# The interface between an antibody Fv and stage III sporulation protein D

The target was the bacterial stage III sporulation protein D: MHEQIRRRCVRLGRLLIETNLTVRALANATGYSKSTVHKDLTERLPNVDPGLSEQVAKILAYHKSIRHLRGGEATRQKWKNETPKQQADA

The starting binder was an antibody Fv: VH: QVQLVQSGAEVKKPGASVKVSCKASGYTSTFQLYNWMRQAPGQGLEWMGWINLDMENTKYADKFQGRVTFTLDTSISTAYMELSRLRSDDTAVYYCARIYSPSMEALDYWGQGTLVTVSS VL: DVVMTQSPLSLPVTLGQPASISCRSSQSLLDDDGYNILHWYLQKPGQSPQLLIYKASNRASGVPDRFSGSGSGTDFTLKISRVEAEDVGVYYCMQNLQLPITFGQGTKLEIK

Modelled complex:
Amino acid sequence: MHEQIRRRCVRLGRLLIETNLTVRALANATGYSKSTVHKDLTERLPNVDPGLSEQVAKILAYHKSIRHLRGGEATRQKWKNETPKQQADA
Amino acid sequence: QVQLVQSGAEVKKPGASVKVSCKASGYTSTFQLYNWMRQAPGQGLEWMGWINLDMENTKYADKFQGRVTFTLDTSISTAYMELSRLRSDDTAVYYCARIYSPSMEALDYWGQGTLVTVSS
Amino acid sequence: DVVMTQSPLSLPVTLGQPASISCRSSQSLLDDDGYNILHWYLQKPGQSPQLLIYKASNRASGVPDRFSGSGSGTDFTLKISRVEAEDVGVYYCMQNLQLPITFGQGTKLEIK
Repeated sequence: MHEQIRRRCVRLGRLLIETNLTVRALANATGYSKSTVHKDLTERLPNVDPGLSEQVAKILAYHKSIRHLRGGEATRQKWKNETPKQQADA
Repeated sequence: QVQLVQSGAEVKKPGASVKVSCKASGYTSTFQLYNWMRQAPGQGLEWMGWINLDMENTKYADKFQGRVTFTLDTSISTAYMELSRLRSDDTAVYYCARIYSPSMEALDYWGQGTLVTVSS
Repeated sequence: DVVMTQSPLSLPVTLGQPASISCRSSQSLLDDDGYNILHWYLQKPGQSPQLLIYKASNRASGVPDRFSGSGSGTDFTLKISRVEAEDVGVYYCMQNLQLPITFGQGTKLEIK
């Protein structure tokens, strides 16, 4: 795997954990295609950083589990309760 | 908590360049995506592009490609927008804005605006 | 580019009366996860835009509950149940589902 792609995968993975964004939103914020971001996070990252990949998988599973909920209410509620406290960024 | 403070108003002649600063103060998140918009007098808002600190990349709206440059000085938490080859129709208030709450995906923090006047 | 069309462009309202502003997009703003990536801003005279509603229907912090947003796909509405003097300004819808980010033309609300 090319070193530039390896670094991109880690950066995207860390950013996803920190922000709790969907793949689409992360793609828009980073300038990569949705398919590139999805492939980096689900196919490439497990081979680069398995620990980070496990954390990313939880975020992606969360978004999948709430897709049927109305108007983004569940996403908004979970974001209030989890994202800033769990990421410990500053 | 977060404030975006922009540099003061500027008066320029056609053909010159202008560089507007946008300083973040207070607590800032690690998600640093600075968007730039402008608003001509009495007109609506127009997106110029963004600079992303986290991925170290930029996106320019097609209209401004080749005339605008975004830069960052992370040591002083300041983003810059430079617009070159100014024309009279570049007269506008220029805004920086950020997404503070990423899951909202909305521009929830705006600078106060910088009036740039281009006249002969 | 996604074209955002607001109506009306001018909205004189009697104090205490309801107001309704329409925003129509040239393409669906519904993402794969069921969110409408459409936001509403108010620009009061002499001020920067301020966020009112994000993702079609969610009020931003500190926004009075007389403001509500609704709609999905291509048709969105901002409603003010009872207009107050402080609501004067220009209202914009904005989408950032796709780049470039695009705004509606604005709706100027004034008290008549």

Heavy- and light-chain residues carry the prefixes H: and L:, target residues carry none, and numbering runs sequentially along each chain. All structures and changes in binding were computed from models of the complex, and none was measured.

The site was largely helical. In the starting model, the heavy chain covered a mostly nonpolar patch formed by target Leu12, Leu15, Ala29, Thr30 and Tyr32, with Glu18 at its edge. Acidic residues from CDR-H3 and CDR-L1 met target Arg24, Lys34 and Arg67, while the CDR-L3 backbone hydrogen-bonded to Asn28. Each variant was made from, and compared with, the best design so far, called the parent sequence.

## CDR-H3 and the tip of CDR-L1

Predicted affinity following H:Y100R turned out lower, and the parent sequence was retained. Neither tyrosine nor arginine held a steady contact with the target, so the effect was probably indirect. The pose shifted, and although H:Asp54 gained a salt bridge to target Arg11, H:Trp50 lost its packing against Ala29 and Thr30, and H:Phe31 left Thr19.

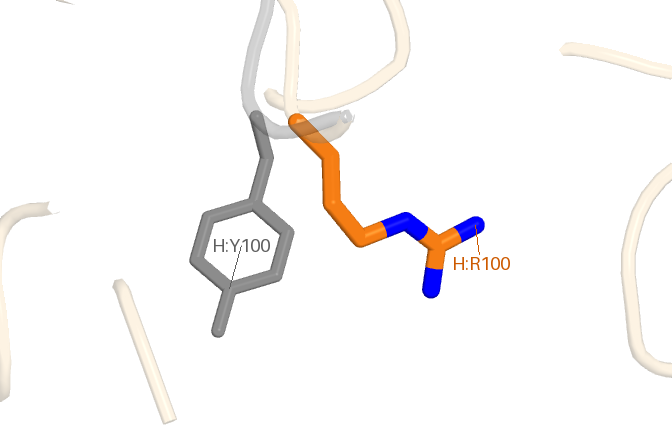
H:Y100R with the old binder laid onto the new pose, the old side chain in gray and the new in orange; target residues, blue in other close-ups, are too distant to be drawn. The close-ups each come from a single predicted structure, whose polar contacts are dashed; some don't hold up in repeat predictions, and the text doesn't count them.

The variant carrying H:I99P/L:D33Y outperformed the parent sequence in predicted binding, and both swaps were carried forward. L:Asp33 had formed a salt bridge with target Arg67, whereas the tyrosine lay against Thr22 and His63 and made a backbone hydrogen bond to Arg70. The broad ring may have been worth more than an exposed ion pair. Position H:99 had no lasting target contact with either residue, but proline could have stiffened CDR-H3, so neither swap could be credited alone.

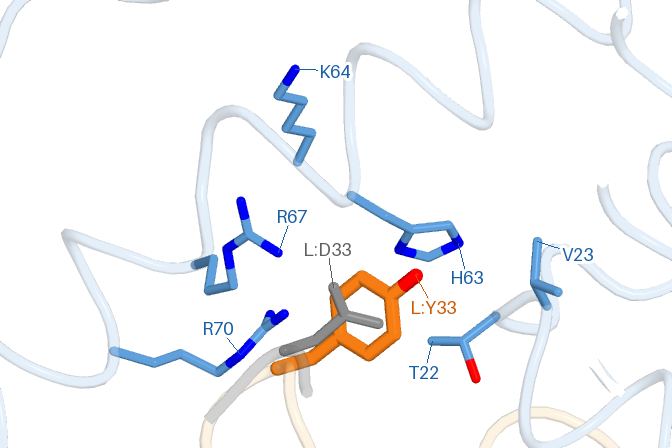
L:D33Y among target Thr22, His63, Arg67 and Arg70.

When it came to H:E105R, modelled binding got far worse, and the swap was discarded. The glutamate had rested against target Leu21 and Ala25 and formed a salt bridge with Arg24. The variant could not be placed reliably on the target, plausibly because an attractive pair had become two positive charges facing each other.

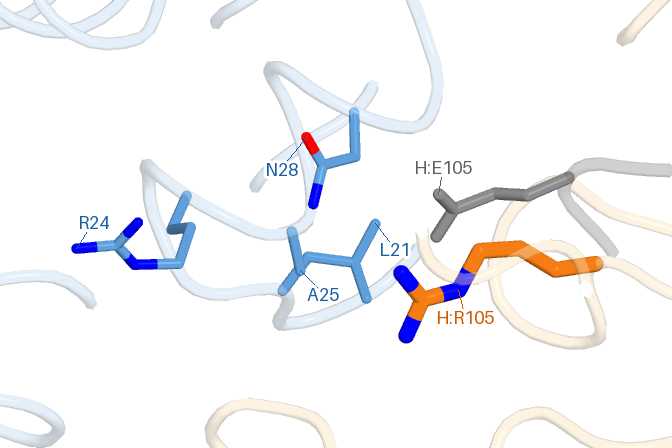
H:E105R with target Leu21, Arg24, Ala25 and Asn28.

## CDR-H2 and the nonpolar patch

Judged against the parent sequence, H:D54Q conferred improved predicted binding and was kept. Both side chains packed against target Leu15, and the only other change was that H:Phe31 lost contact with Ala29, so the contacts did not explain the gain. One inference was that a neutral amide was easier than a carboxylate to accommodate beside a leucine and near the acidic Glu18.

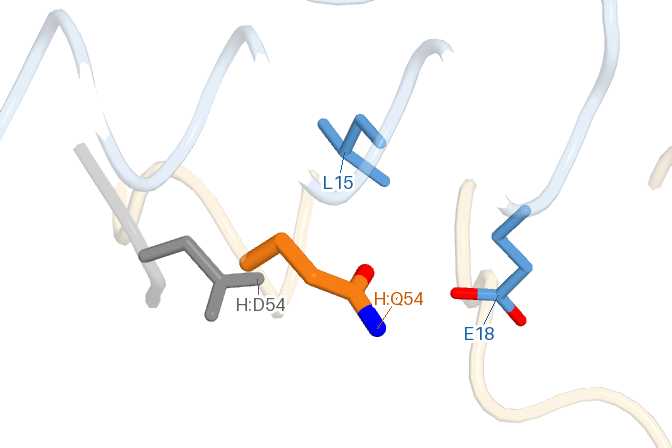
H:D54Q beside target Leu15 and Glu18.

The computed effect of H:W50L was roughly neutral for binding, and the tryptophan stayed. It had covered target Ala29, Thr30 and Gly31 and hydrogen-bonded to the Asn28 backbone, whereas leucine only grazed these residues. In the shifted pose, CDR-H1 lost hydrogen bonds to Glu18, but H:Asn52, H:Met55 and H:Asn57 found new packing against Thr30, Arg8 and Tyr32, respectively, which may have compensated.

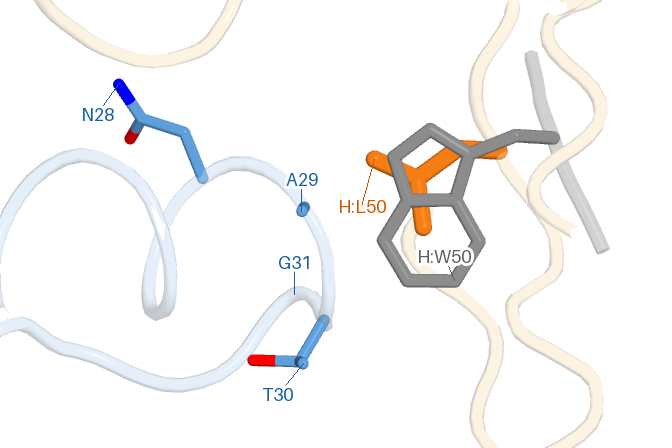
H:W50L with target Asn28, Ala29, Thr30 and Gly31.

## The central surface, from target Thr19 to Ala29

H:P102S/H:M104E was evaluated next; it was predicted to bind far more weakly than the parent sequence and was dropped. Neither proline nor serine at H:102 held a steady target contact. H:Met104 had brushed target Thr19 and Leu21, and the glutamate brushed only Leu21, too small a difference to account for the loss. The pose moved, perhaps because the loop lost the restraint of proline, because a charge arrived beside a leucine, or both.

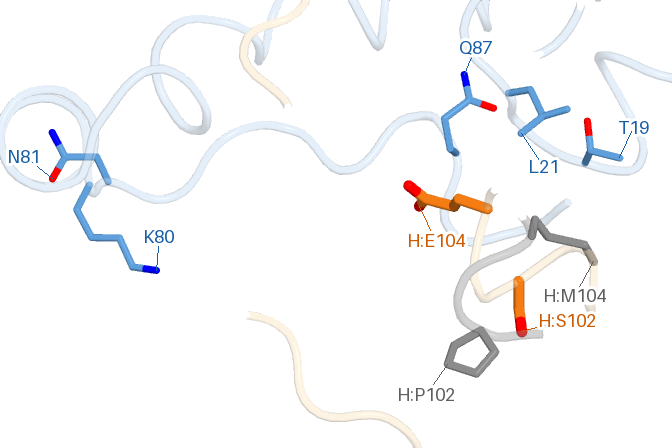
H:P102S/H:M104E with target Thr19, Leu21, Lys80, Asn81 and Gln87.

After H:S103W/H:E105D, predicted affinity came out lower, and neither swap was kept. The tryptophan reached target Arg76 and Trp79, where serine had had no regular partner. The aspartate preserved the salt bridge to Arg24 but lacked the glutamate's packing against Leu21 and Ala25. As the pose shifted, L:Tyr54 gained a hydrogen bond to Arg76 and L:Asp31 stopped packing against Arg24. The new peripheral contacts may not have repaid a looser fit at the centre, although the two swaps were not separated.

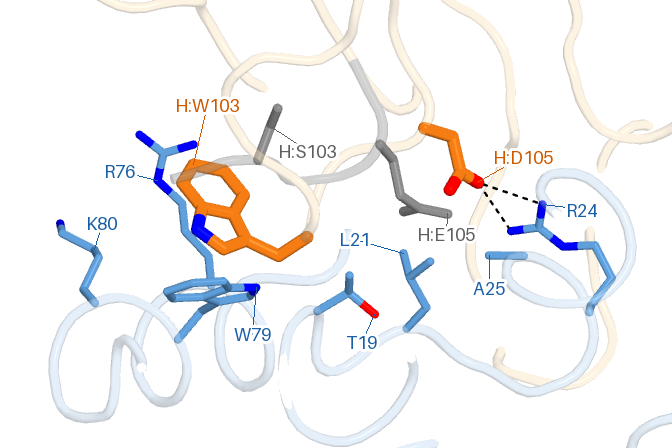
H:S103W/H:E105D with target Leu21, Arg24, Ala25, Arg76 and Trp79.

The variant carrying L:I37Q fell far short of the parent sequence in modelled binding and was set aside. Glutamine still lay against target Arg24, as isoleucine had, but the pose changed. H:Ser29 lost its hydrogen bond to Glu18 and H:Met55 left Leu15, while H:Pro102 gained contact with Thr19. A branched, nonpolar side chain probably supported the arginine's hydrocarbon stem better than a flexible, polar one.

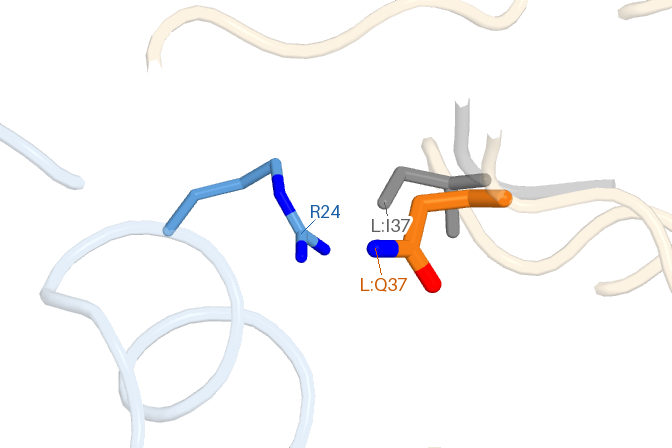
L:I37Q next to target Arg24.

With L:N96D, predicted binding stayed about where it was, and the parent sequence stood. Both residues hydrogen-bonded to target Asn28 through their own backbone, an interaction that did not require a particular side chain and presumably explained the tolerance. Elsewhere, H:Phe31 regained contact with Ala29.

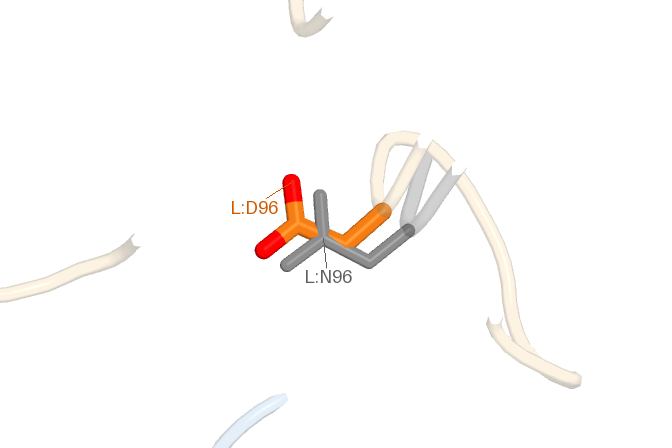
L:N96D, with no target residue near enough to be drawn.

Relative to the parent sequence, H:L33V conferred greatly diminished predicted binding and was rejected. Leucine had packed against target Ala29, which the shorter valine scarcely reached, and H:Trp50 lost its hydrogen bond to the Asn28 backbone. Because alanine projects so little from a surface, the binder probably had to supply the length needed to close the gap.

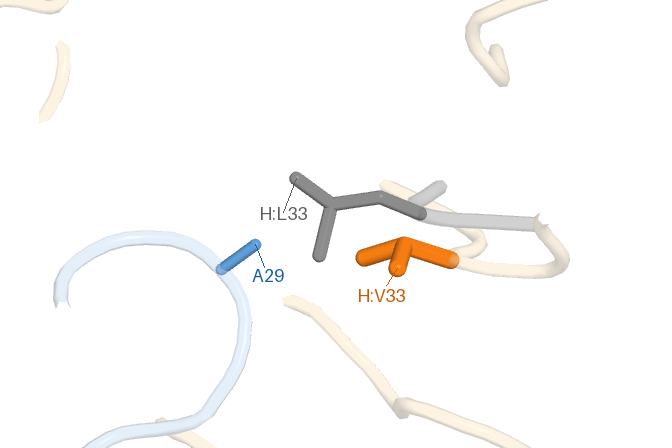
H:L33V opposite target Ala29.

The effect of H:S101N was favorable for predicted binding, and this variant became the parent sequence. Neither serine nor asparagine engaged the target steadily. However, H:Pro102 gained packing against target Thr19, and the contacts around Asn28 were rearranged: L:Asn96 added a hydrogen bond and L:Leu99 added packing, while H:Trp50 and L:Leu97 lost their hydrogen bonds. The asparagine may have acted by adjusting the shape of CDR-H3.

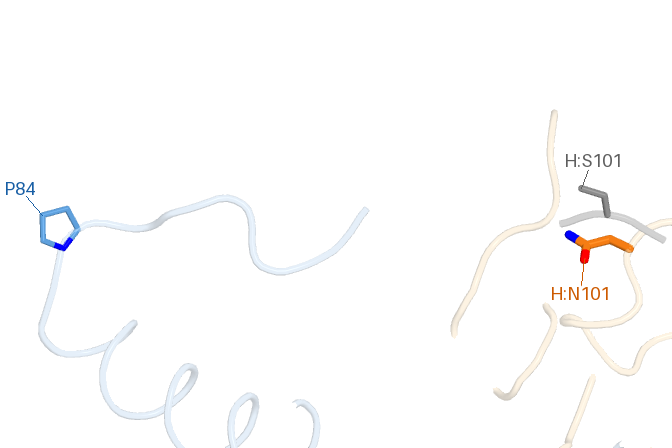
H:S101N with target Pro84.

H:Y100R was evaluated again in this background, where it was predicted to bind about as strongly as the parent sequence, and it was not adopted. Tyrosine still had no stable target contact, and arginine only skimmed target Ala88 and Asp89. The pose held this time, suggesting that the earlier penalty had depended on the surrounding sequence.

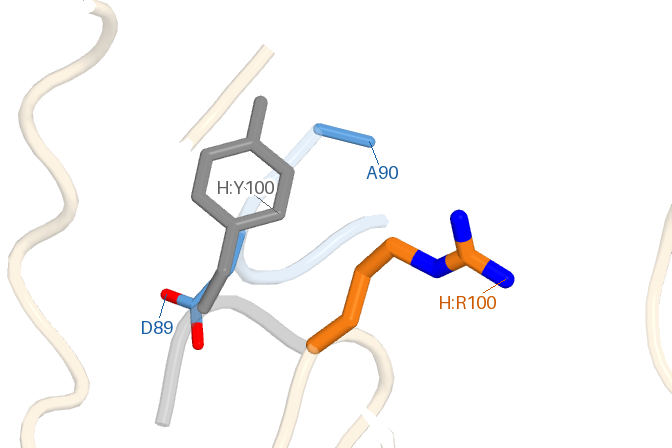
H:Y100R with target Asp89 and Ala90.

## The heavy-chain loops and the rim of the site

Computed affinity following H:T30R/H:M55F proved lower, and the pair was discarded. H:Thr30 had hydrogen-bonded to target Glu18 through both backbone and side chain, but arginine hardly met it despite the complementary charge. Phenylalanine kept the methionine's partners, Arg11, Leu12, Leu15, Thr30 and Tyr32. The pose shifted, adding some packing elsewhere but separating H:Phe31 from Glu18, H:Gln54 from Leu15, and the salt bridge between H:Glu56 and Arg11. Either the missing hydroxyl or the more rigid ring could have been responsible.

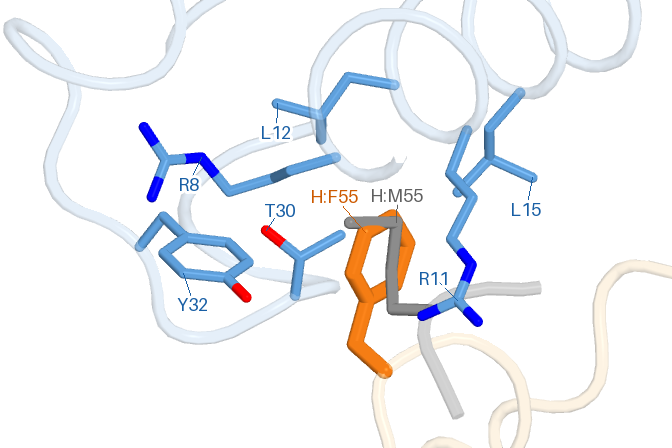
H:M55F among target Arg8, Arg11, Leu12, Leu15, Thr30 and Tyr32.

The variant carrying H:W50Q underperformed the parent sequence in predicted binding, so tryptophan was retained. In an altered pose, glutamine hydrogen-bonded to the backbone of target Asn28 and Ala29, replacing the ring's packing over Ala29, Thr30 and Gly31. Since leucine had been tolerated earlier with little contact, nonpolar character seemed to matter more here than size or hydrogen bonding.

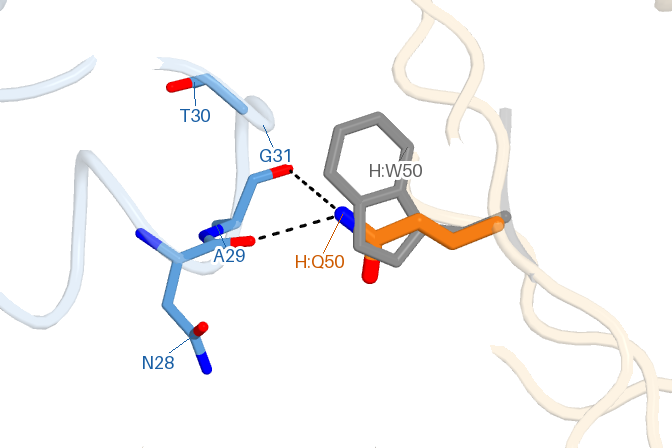
H:W50Q with target Asn28 to Gly31, the old binder laid onto the new pose.

As for H:M104R, modelled binding remained about the same, and the swap was not taken up. Neither side chain made a persistent target contact, so the arginine's charge could probably stay solvated. This suggested that methionine itself was dispensable, though it did not reveal whether glutamate or the loss of proline had caused the predicted weakening of H:P102S/H:M104E.

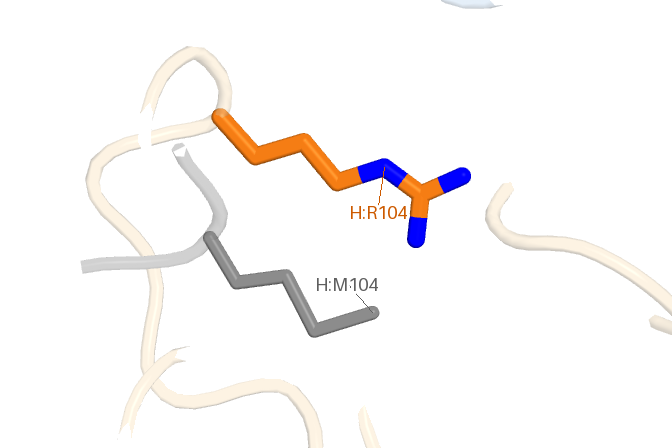
H:M104R, with no target residue within drawing distance.

Compared with the parent sequence, H:Q54S conferred no appreciable change in predicted binding, and glutamine was kept. Serine maintained the contact with target Leu15 despite a shift in pose. The similar performance of two neutral residues of different length supported the inference that the earlier gain had come from removing the aspartate's charge.

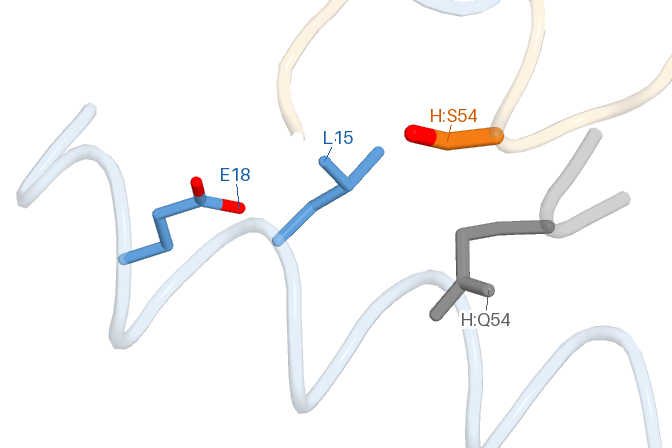
H:Q54S beside target Leu15 and Glu18.

On evaluation, H:N52H/L:Y33F was predicted to bind more weakly than the parent sequence, and it was dropped. Histidine exchanged the asparagine's hydrogen bond to the target Ala29 backbone for packing against Leu15 and Thr30, while H:Phe31 lost Leu15 and gained Ala29. Phenylalanine at L:33 preserved the tyrosine's contacts with Thr22, His63, Arg67 and Arg70. The histidine was thus the likelier cause, although no variant isolated it.

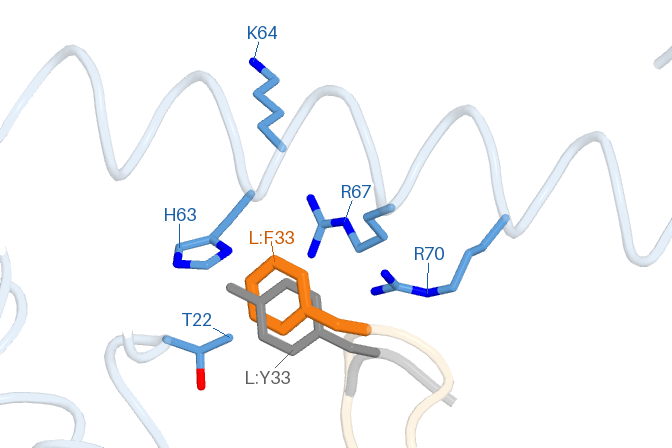
L:Y33F among target Thr22, His63, Arg67 and Arg70.

## The interface as a whole

The best design combined H:D54Q/H:I99P/H:S101N/L:D33Y: VH: QVQLVQSGAEVKKPGASVKVSCKASGYTSTFQLYNWMRQAPGQGLEWMGWINLQMENTKYADKFQGRVTFTLDTSISTAYMELSRLRSDDTAVYYCARPYNPSMEALDYWGQGTLVTVSS VL: DVVMTQSPLSLPVTLGQPASISCRSSQSLLDDYGYNILHWYLQKPGQSPQLLIYKASNRASGVPDRFSGSGSGTDFTLKISRVEAEDVGVYYCMQNLQLPITFGQGTKLEIK

It was predicted to bind far better than the starting Fv, and its interface was modelled with confidence.

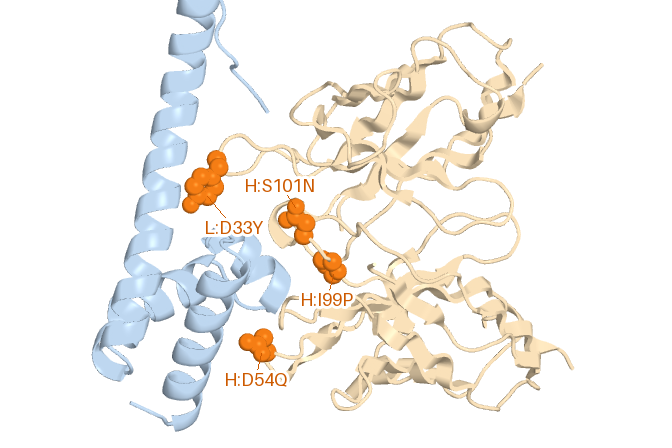
The final complex, with the target in pale blue, the binder in pale orange and the side chains changed from the start as orange spheres.

The predictions favored a binder that surrounded target Arg24 with both negative charge and nonpolar support, here from H:Glu105, L:Asp31 and L:Ile37. Over target Ala29 and its neighbors, they favored the reach of leucine at H:33, a hydrophobic residue at H:50 and probably the hydrogen-bonding asparagine at H:52. Beside Leu15, they preferred a neutral side chain at H:54, either glutamine or serine. At the rim, the best model held Glu18 with small hydroxyl residues at H:29 and H:30, and covered Thr22 and His63 with an aromatic ring at L:33, whose benefit was seen only together with H:Pro99. Asparagine was favored at H:101 even without a direct contact.

The changes most clearly to be avoided, by these predictions, were a positive charge at H:105, a polar replacement for L:Ile37, a shorter side chain at H:33, and the joint loss of H:Pro102 and addition of an acid at H:104. New peripheral contacts were not favored when they came with a looser fit around target Arg24.